Side-chain edits in a minibinder against an ECF sigma factor

A phenylalanine next to the target's C-terminus stood out in the binding site, where it met side chains from both helices of a 67-residue minibinder. The target was an RNA polymerase sigma-70 factor of the ECF subfamily, from Flavobacteriaceae.

Target sequence: MPTKTNLSSNLLVLEFRKSNKRAFRKLYELYWEVMYVKAISIVENETIAKDIVQEIWIKLWQKREAIEIRNFEAYIHTSVRNNCYKYLRDKKFSSVRLDFIEKSYIISESASKKQHDLEETLSTIKQAMNSLPKRCKQIFELSRFKHYSNEEIAMELGISKKSVENQISVAVKSIRSNITILLIFIFS

Starting binder sequence: MTLDELLKKIRETKKAIILMFSKLIEEARESGDKGTESFLRWLAKQALEIHYEVITKKIEEVLEAES

Computed backbone of the complex, before any changes:
């Protein structure tokens, strides 16, 4: 049974604090899965668990020089637990909040640039919706706007439930593809 | 692009996505349009998931660029 505290892990932390990207990557590879498993056991949502783990690592890099290195493994596990419970607490108190919205940073100094990006994103989404085949758009709207179950849509349109599922999948892929292209452009 | 610059841009873009959808969702809720509200919540989830996927690949590229 290997010890939890090992010399190479401590050396990796020291190098990561010196802005060594390879050390940072190795630490991430060593701990991300354990962090994800712990996070998903608490929040019971894959998307949220992935976001929590990612935010912890982003903050670790940004604050790398100031972080105390007495026990990196303990720091990581505590960070996961605390961030998961913060998420659960915040979720319970707002019906309009998206995950991890903090009120203070929603209203930032870069609002004018962000307003332009928002309008561009909305236009891209509208374009994706309008480019769908007419039947595909109809089925998607019944599902997402009218809250019809796939069975209800199948009955309404006289088609199989599997056909409804396929058409919804086509619509989802189209919308996701357009969002992906926009985000890739933003990060280019 | 440095890792510090990328990580800052990642967080700023995430904030922008959250801001846009929060405003749209609130408008739909205030107007009583539950269909649009539900769709916007679903769409926000898609956007955040895709944001995660895109930046994960970009982070990997920056970490691999040089040693």
């Amino acid at each position: 049974m290997p010890t939890k505290t090992n010399l190479s892990s401590n050396l990796l932390v020291l190098e990561f604090r010196k802005s060594n990207k390879r050390a940072f990557r190795k630490l991430y590879e060593l701990y991300w899965e354990v962090m994800y498993v712990k996070a998903i056991s608490i929040v019971e949502n894959e998307t949220i668990a992935k976001d929590i783990v990612q935010e912890i690592w982003i903050k670790l890099w940004q604050k790398r020089e100031a972080i105390e290195i007495r026990n990196f493994e303990a720091y990581i596990h505590t960070s996961v637990r605390n961030n998961c419970y913060k998420y659960l607490r915040d979720k319970k108190f707002s019906s309009v909040r998206l995950d991890f919205i903090e009120k203070s940073y929603i209203i930032s100094e870069s609002a004018s640039k962000k307003q332009h990006d928002l309008e561009e994103t909305l236009s891209t989404i509208k374009q994706a919706m309008n480019s769908l085949p007419k039947r595909c758009k109809q089925i998607f709207e019944l599902s997402r706007f009218k809250h019809y179950s796939n069975e209800e849509i199948a009955m309404e349109l006289g088609i199989s439930k599997k056909s409804v599922e396929n058409q919804i999948s086509v619509a989802v892929k189209s919308i996701r593809s357009n969002i992906t292209i926009l985000l890739i452009f933003i990060f280019s | 692009m440095t890792l510090d610059e990328l990580l800052k841009k990642i967080r700023e873009t995430k904030k922008a996505i959250i801001l846009m959808f929060s405003k749209l969702i609130e408008e739909a809720r205030e107007s009583g349009d539950k269909g649009t509200e539900s769709f916007l919540r679903w769409l926000a989830k898609q956007a955040l998931e895709i944001h995660y996927e895109v930046i994960t690949k970009k982070i990997e590229e920056v970490l691999e660029a040089e040693s």

All structures were predicted, and every effect came from comparing computed interfaces rather than from measurement. Each design was made by editing the running best, initially the starting binder.

Design 1. In terms of predicted binding, K15->H with L43->H was a step backward from the running best. On helix 1, H15 kept the lysine's contact with target Y105. On helix 2, position 43 exchanged target I125 for M129, and binder W42 lost target R144. A polar ring may have suited those hydrophobic neighbours less than leucine did.

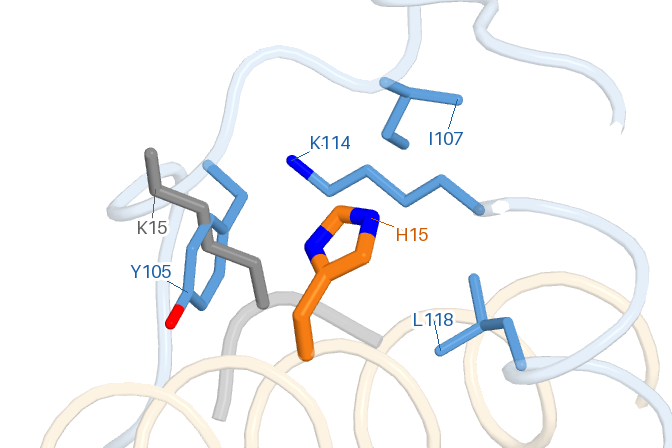
K15->H near target Y105, K114 and L118, with the old side chain gray, the new one orange and target residues blue. Only one of the repeated predictions is pictured each time, with dashes for its possible hydrogen bonds; some don't hold up in repeat predictions, and the text doesn't count them.

Design 2. With R11->L and A47->S, the running best was predicted to be outperformed, and both edits were carried forward. On helix 1, R11 had formed a salt bridge with target E55 and a hydrogen bond to Q62, but lay near positively charged K59. Leucine rested against target E55 and I58, plausibly preserving packing while relieving repulsion. Position 47 still only grazed target I179 and L183.

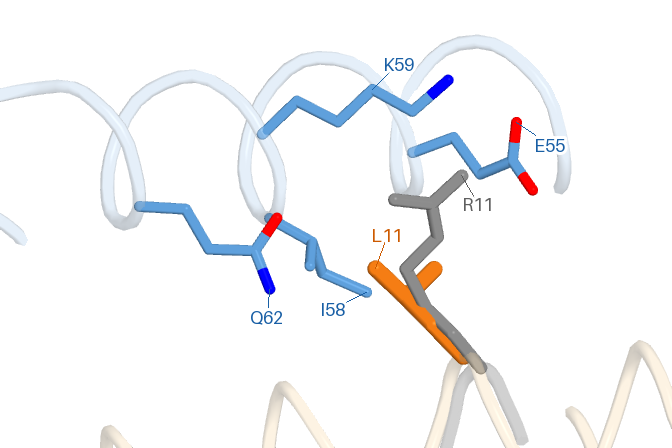
R11->L beside target E55, I58, K59 and Q62.

Design 3. For K23->Y with L48->V, the computed consequence for complex formation was a large loss. K23 on helix 1 had lain against target L118, which tyrosine hardly reached, and binder M20 lost target T121. Position 48 on helix 2 remained marginal. The rigid ring perhaps fitted less well than lysine's flexible chain.

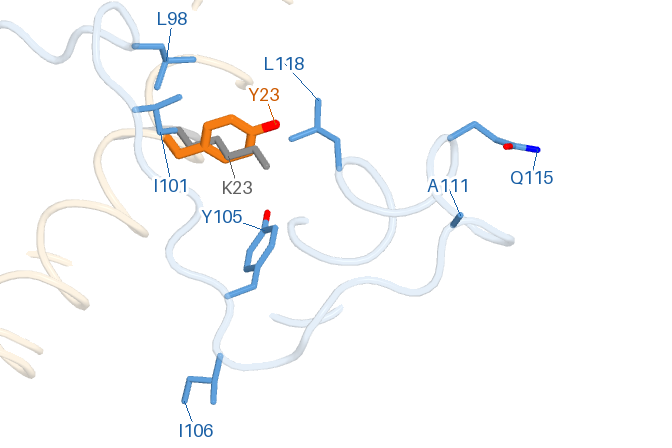
K23->Y among target I101, Y105, Q115 and L118.

Design 4. Following L7->I and H51->D, the modelled complex showed severely impaired binding. L7 on helix 1 had contacted target I58 and W61, and H51 on helix 2 had contacted target L183 and F187. The variant could not be placed reliably, so its contacts were unknown. A carboxylate among hydrophobic residues was a plausible cost, as was the altered branching at position 7.

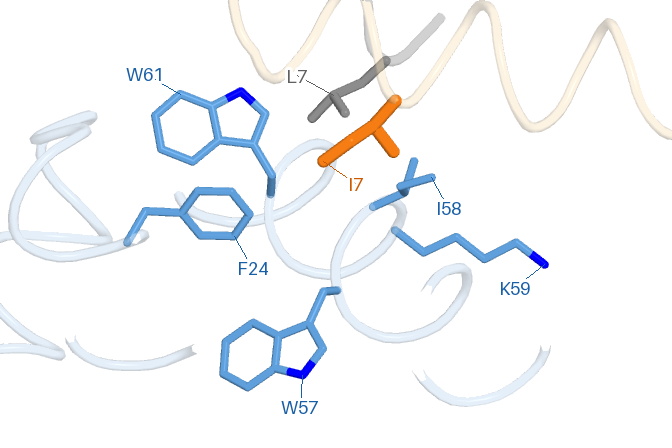
L7->I, laid onto the earlier design's pose, near target F24, I58 and W61.

Design 5. R41->N with E53->R, both on helix 2, seemed to hurt predicted binding. N41 gave up the arginine's salt bridge to target D99, while R53 replaced a salt bridge to target R176 with neighbouring positive charges. Poorer charge pairing at either position could have explained the result.

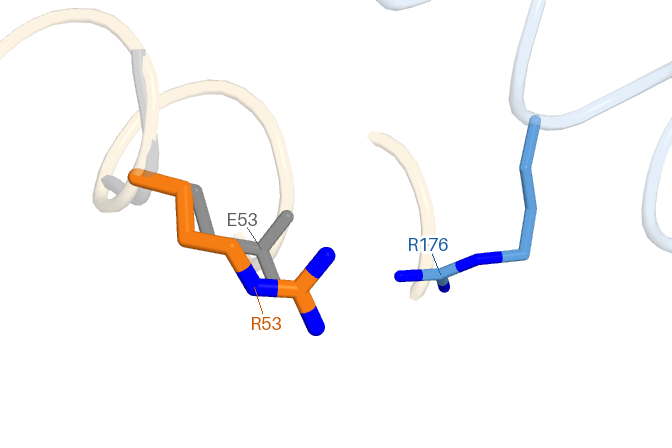
E53->R beside target R176.

Design 6. The next pair, L43->F and V54->F, greatly worsened modelled binding. Along helix 2, F43 kept target I125 and also reached I175 and I179. F54 kept target I184 but traded L183 for F187, which binder H51 no longer contacted. The larger rings may have crowded a surface that aliphatic side chains already fitted.

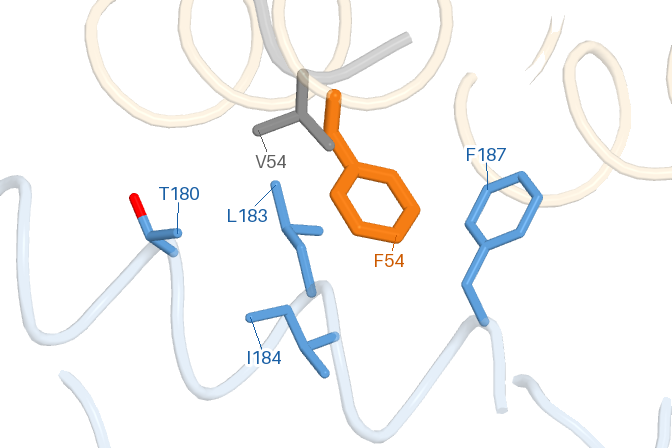
V54->F with target T180, L183, I184 and F187.

Design 7. For predicted binding, L11->F with F39->M was a step back. Position 11 left target E55 and I58 for Y105, and the binder shifted on the target. On helix 2, M39 retained the phenylalanine's contacts with target M129, F140 and F145. This suggested excess bulk at position 11, although losing the ring at 39 may also have mattered.

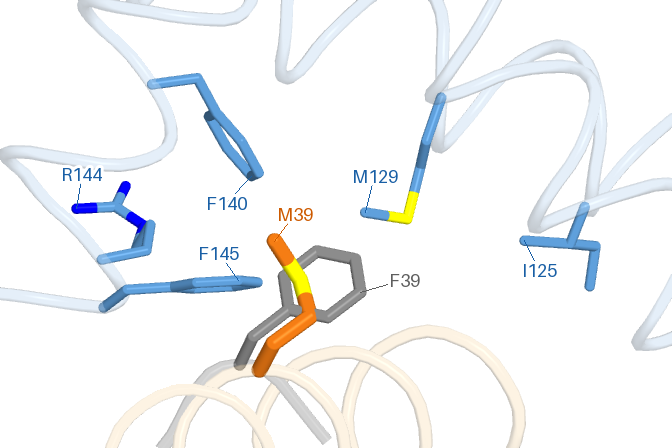
F39->M among target M129, F140, R144 and F145.

Design 8. With D4->N and A44->S in place, the running best was expected to remain the better binder. Early in helix 1, neutral N4 kept the hydrogen bond and packing with target W61 but lost the salt bridge to R64. On helix 2, polar S44 lost alanine's hydrophobic contact with target L98. Neither loss could be singled out as the cause.

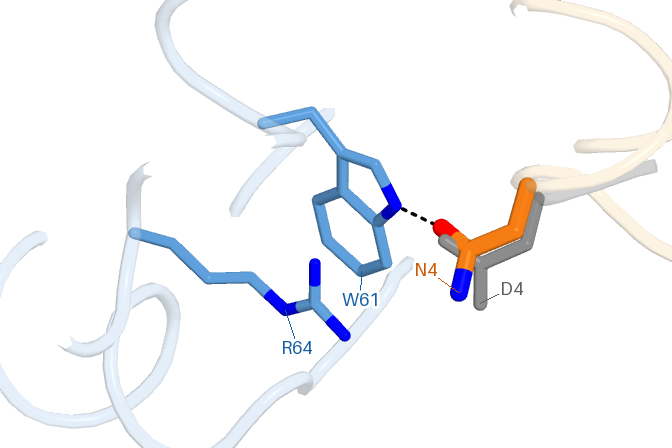
D4->N beside target W61 and R64.

Design 9. K14->H with Q46->D brought a large predicted loss in complex formation. K14 on helix 1 had paired with acidic target D51 and E55, and Q46 on helix 2 had hydrogen-bonded to target R176. No dependable arrangement emerged for the variant. Histidine, shorter and mostly neutral, was probably a poor substitute for lysine, though D46 may have contributed.

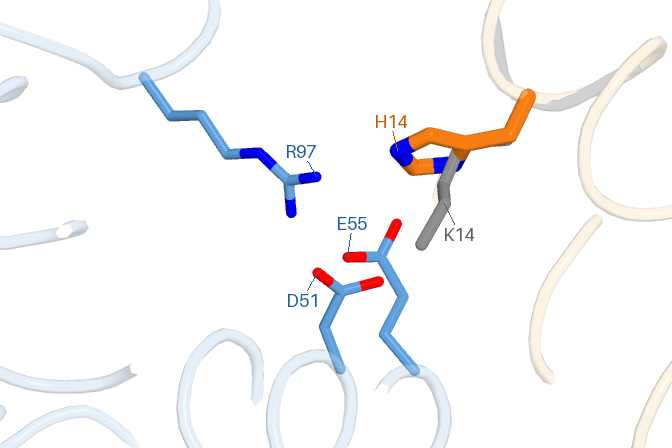
K14->H, laid onto the earlier design's pose, near target D51, E55 and R97.

Design 10. After K14->W and F39->W, the complex showed much weaker computed binding. W14 forfeited the salt bridges to target D51 and E55 and only brushed F100. W39 retained target M129, F140 and F145 and added I175. The binder shifted, gaining contacts around target L118 and L122, while its L11 lost target I58 and its Y52 lost target Q54. The missing charge at position 14 was again a likely contributor.

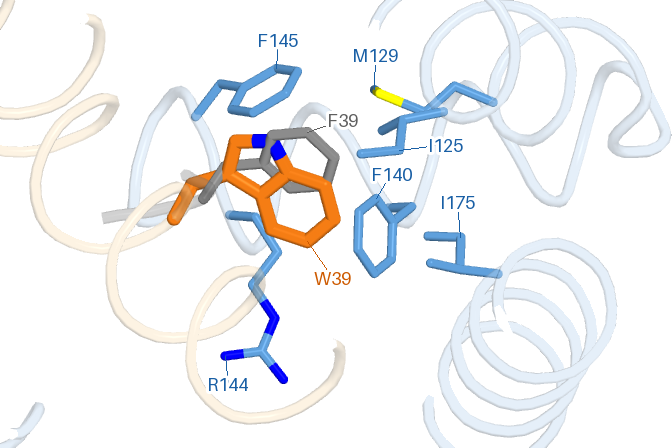
F39->W among target M129, F140, F145 and I175.

Design 11. I10->Q with L63->Q appeared to hurt predicted binding badly. Q10 on helix 1 scarcely reached the isoleucine's partner, target F187, and Q63 on helix 2 lost target R25. Binder L3, D4 and H51 also lost contacts. Replacing hydrophobic side chains with amides apparently loosened both helices from the target.

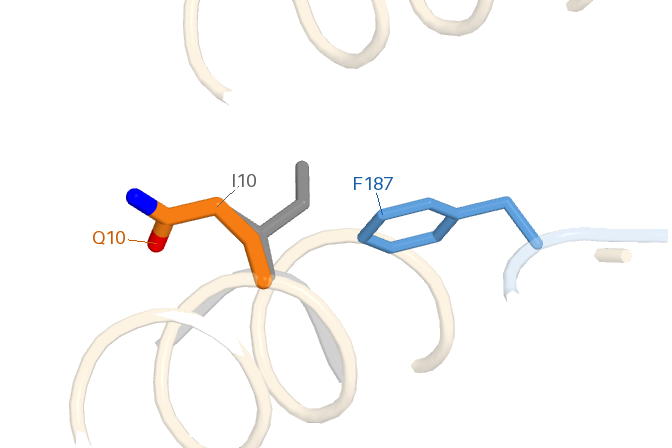
I10->Q near target F187, with the old binder laid onto the new pose.

Design 12. Next came I55->L and E66->Q on helix 2, which sharply worsened modelled binding. L55 kept target F187 but lost Q54, and Q66 lost the salt bridge to target K21. Nearby, binder H51 lost target F187, and binder V54 lost target L183 and I184. Leucine's different shape may have disturbed its neighbours' packing, but the edits were not tested separately.

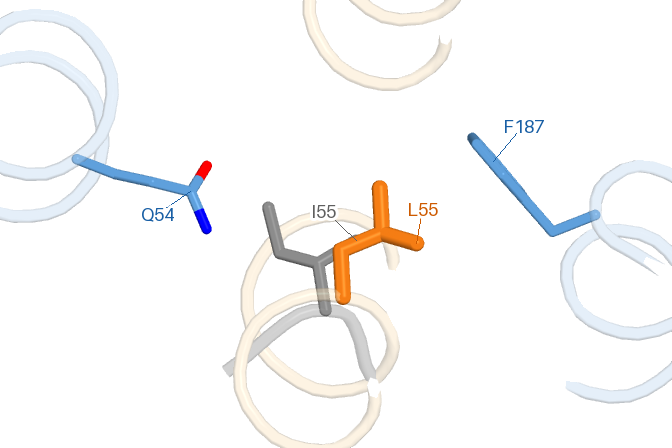
I55->L beside target Q54 and F187.

Design 13. In terms of predicted binding, L24->R with I50->V was an improvement, and this design became the running best. On helix 1, R24 kept target L122 but not L118. On helix 2, the smaller V50 preserved contact with target R176, I179, T180 and L183. Binder M1 gained target F187 and binder A16 gained target K114, but the contacts offered no clear explanation.

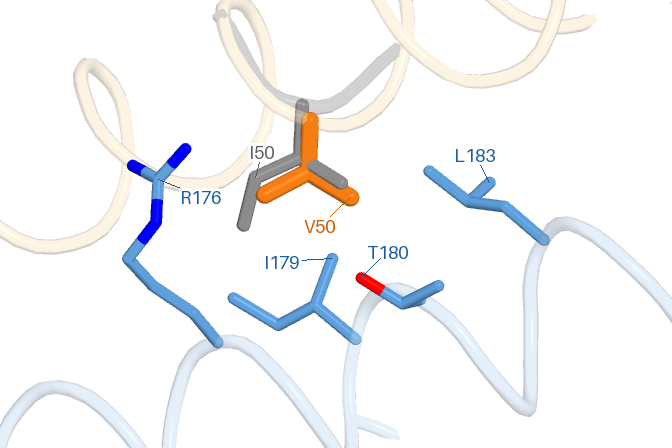
I50->V among target R176, I179, T180 and L183.

Design 14. Once L19->I and I55->S were made, the running best was outperformed in the prediction, and both edits were kept. On helix 1, I19 gave up target I107 and Q115 and only skimmed Y105. S55 stayed against target F187 and hydrogen-bonded to Q54, where isoleucine had merely packed. A small hydroxyl side chain plausibly suited that amide, although the gain belonged to the pair.

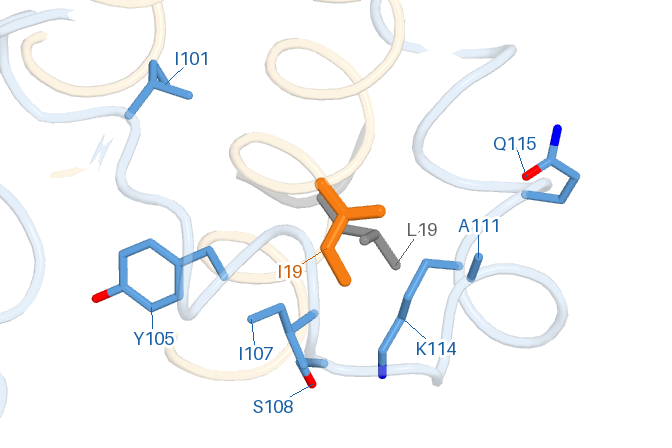
L19->I near target Y105, I107 and Q115.

Design 15. The computed consequence of L7->A with L63->K was a large loss of binding. Alanine made only faint contact with target I58 and Q62, whereas leucine had rested against I58 and W61. K63 retained the contacts with target F24 and R25. Lost hydrophobic packing at position 7 seemed likely to matter, though lysine also brought positive charge toward target R25.

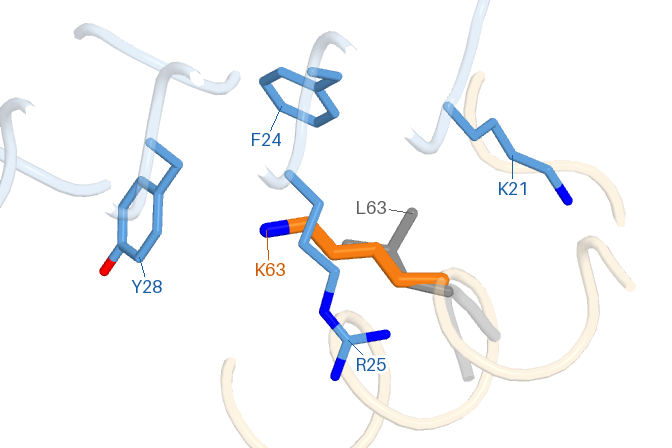
L63->K near target K21, F24, R25 and Y28.

Design 16. Following D4->G and S38->P, predicted binding was essentially unchanged, and neither edit was kept. G4 lost the hydrogen bond to target W61 and the salt bridge to R64, while P38 on helix 2 made firmer contact with target H147. Either the effects cancelled, or the aspartate's bonds contributed little.

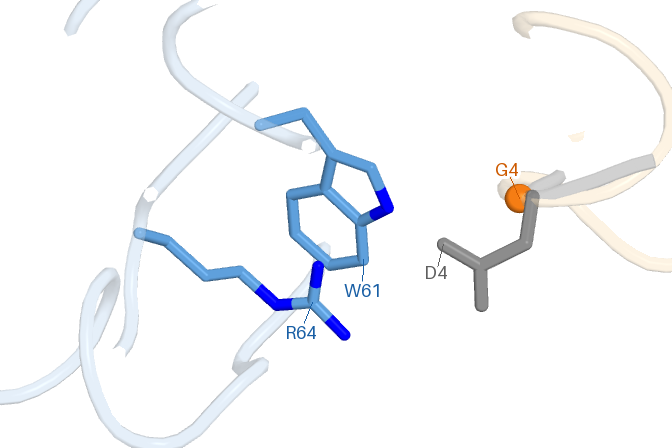
D4->G beside target W61 and R64.

Design 17. R29->I with E66->D tended to leave modelled binding alone, and the running best stood. On helix 1, I29 settled against hydrophobic target V96, which arginine had only grazed. The shorter D66 lost the salt bridge to target K21. That bridge may have been dispensable, or offset by the new packing.

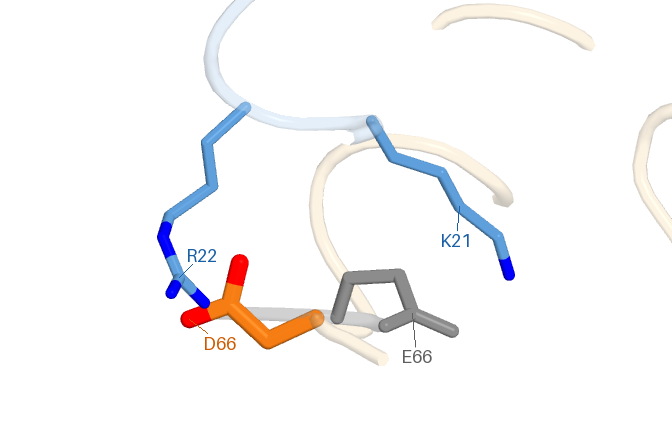
E66->D near target K21 and R22.

The best overall was design 14, which carried R11->L, L19->I, L24->R, A47->S, I50->V and I55->S. Its interface was modelled with confidence, and it was predicted to bind far better than the starting binder.

Final binder sequence: MTLDELLKKILETKKAIIIMFSKRIEEARESGDKGTESFLRWLAKQSLEVHYEVSTKKIEEVLEAES

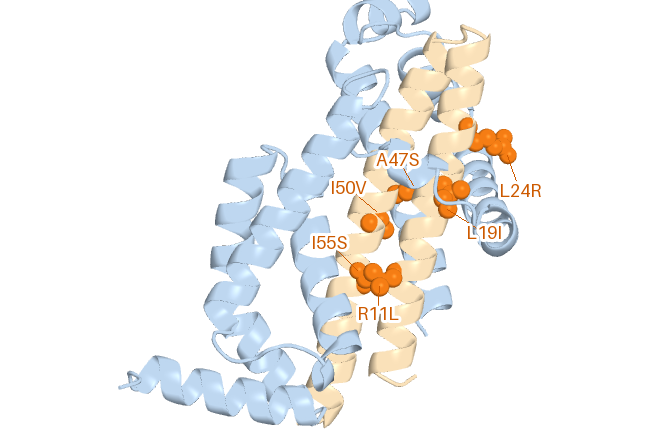
The whole final complex, with the target pale blue, the binder pale orange and side chains that differ from the start as orange spheres.

The predictions favored closely fitted hydrophobic packing, although paired edits left each position's role an inference. Binder L7 and L11 covered target I58, with L7 also reaching target W61, while binder I10, H51 and V54 gathered around target F187. Aromatic binder F39 and W42 met the patch around target F140, and aliphatic binder L43 and V50 suited target I125 and I179, respectively.

Around this packing, the predictions favored matched polar groups: lysine at binder position 14 for target D51 and E55, glutamine at 46 and glutamate at 53 for target R176, and serine at 55 for target Q54. The salt bridges from binder D4 and E66 appeared more negotiable. Disfavored designs put large rings at binder positions 11, 14, 23, 43 or 54, shrank or reshaped L7, made I10 and L63 polar, placed an acid at 51, or set a positive charge at 53 against target R176.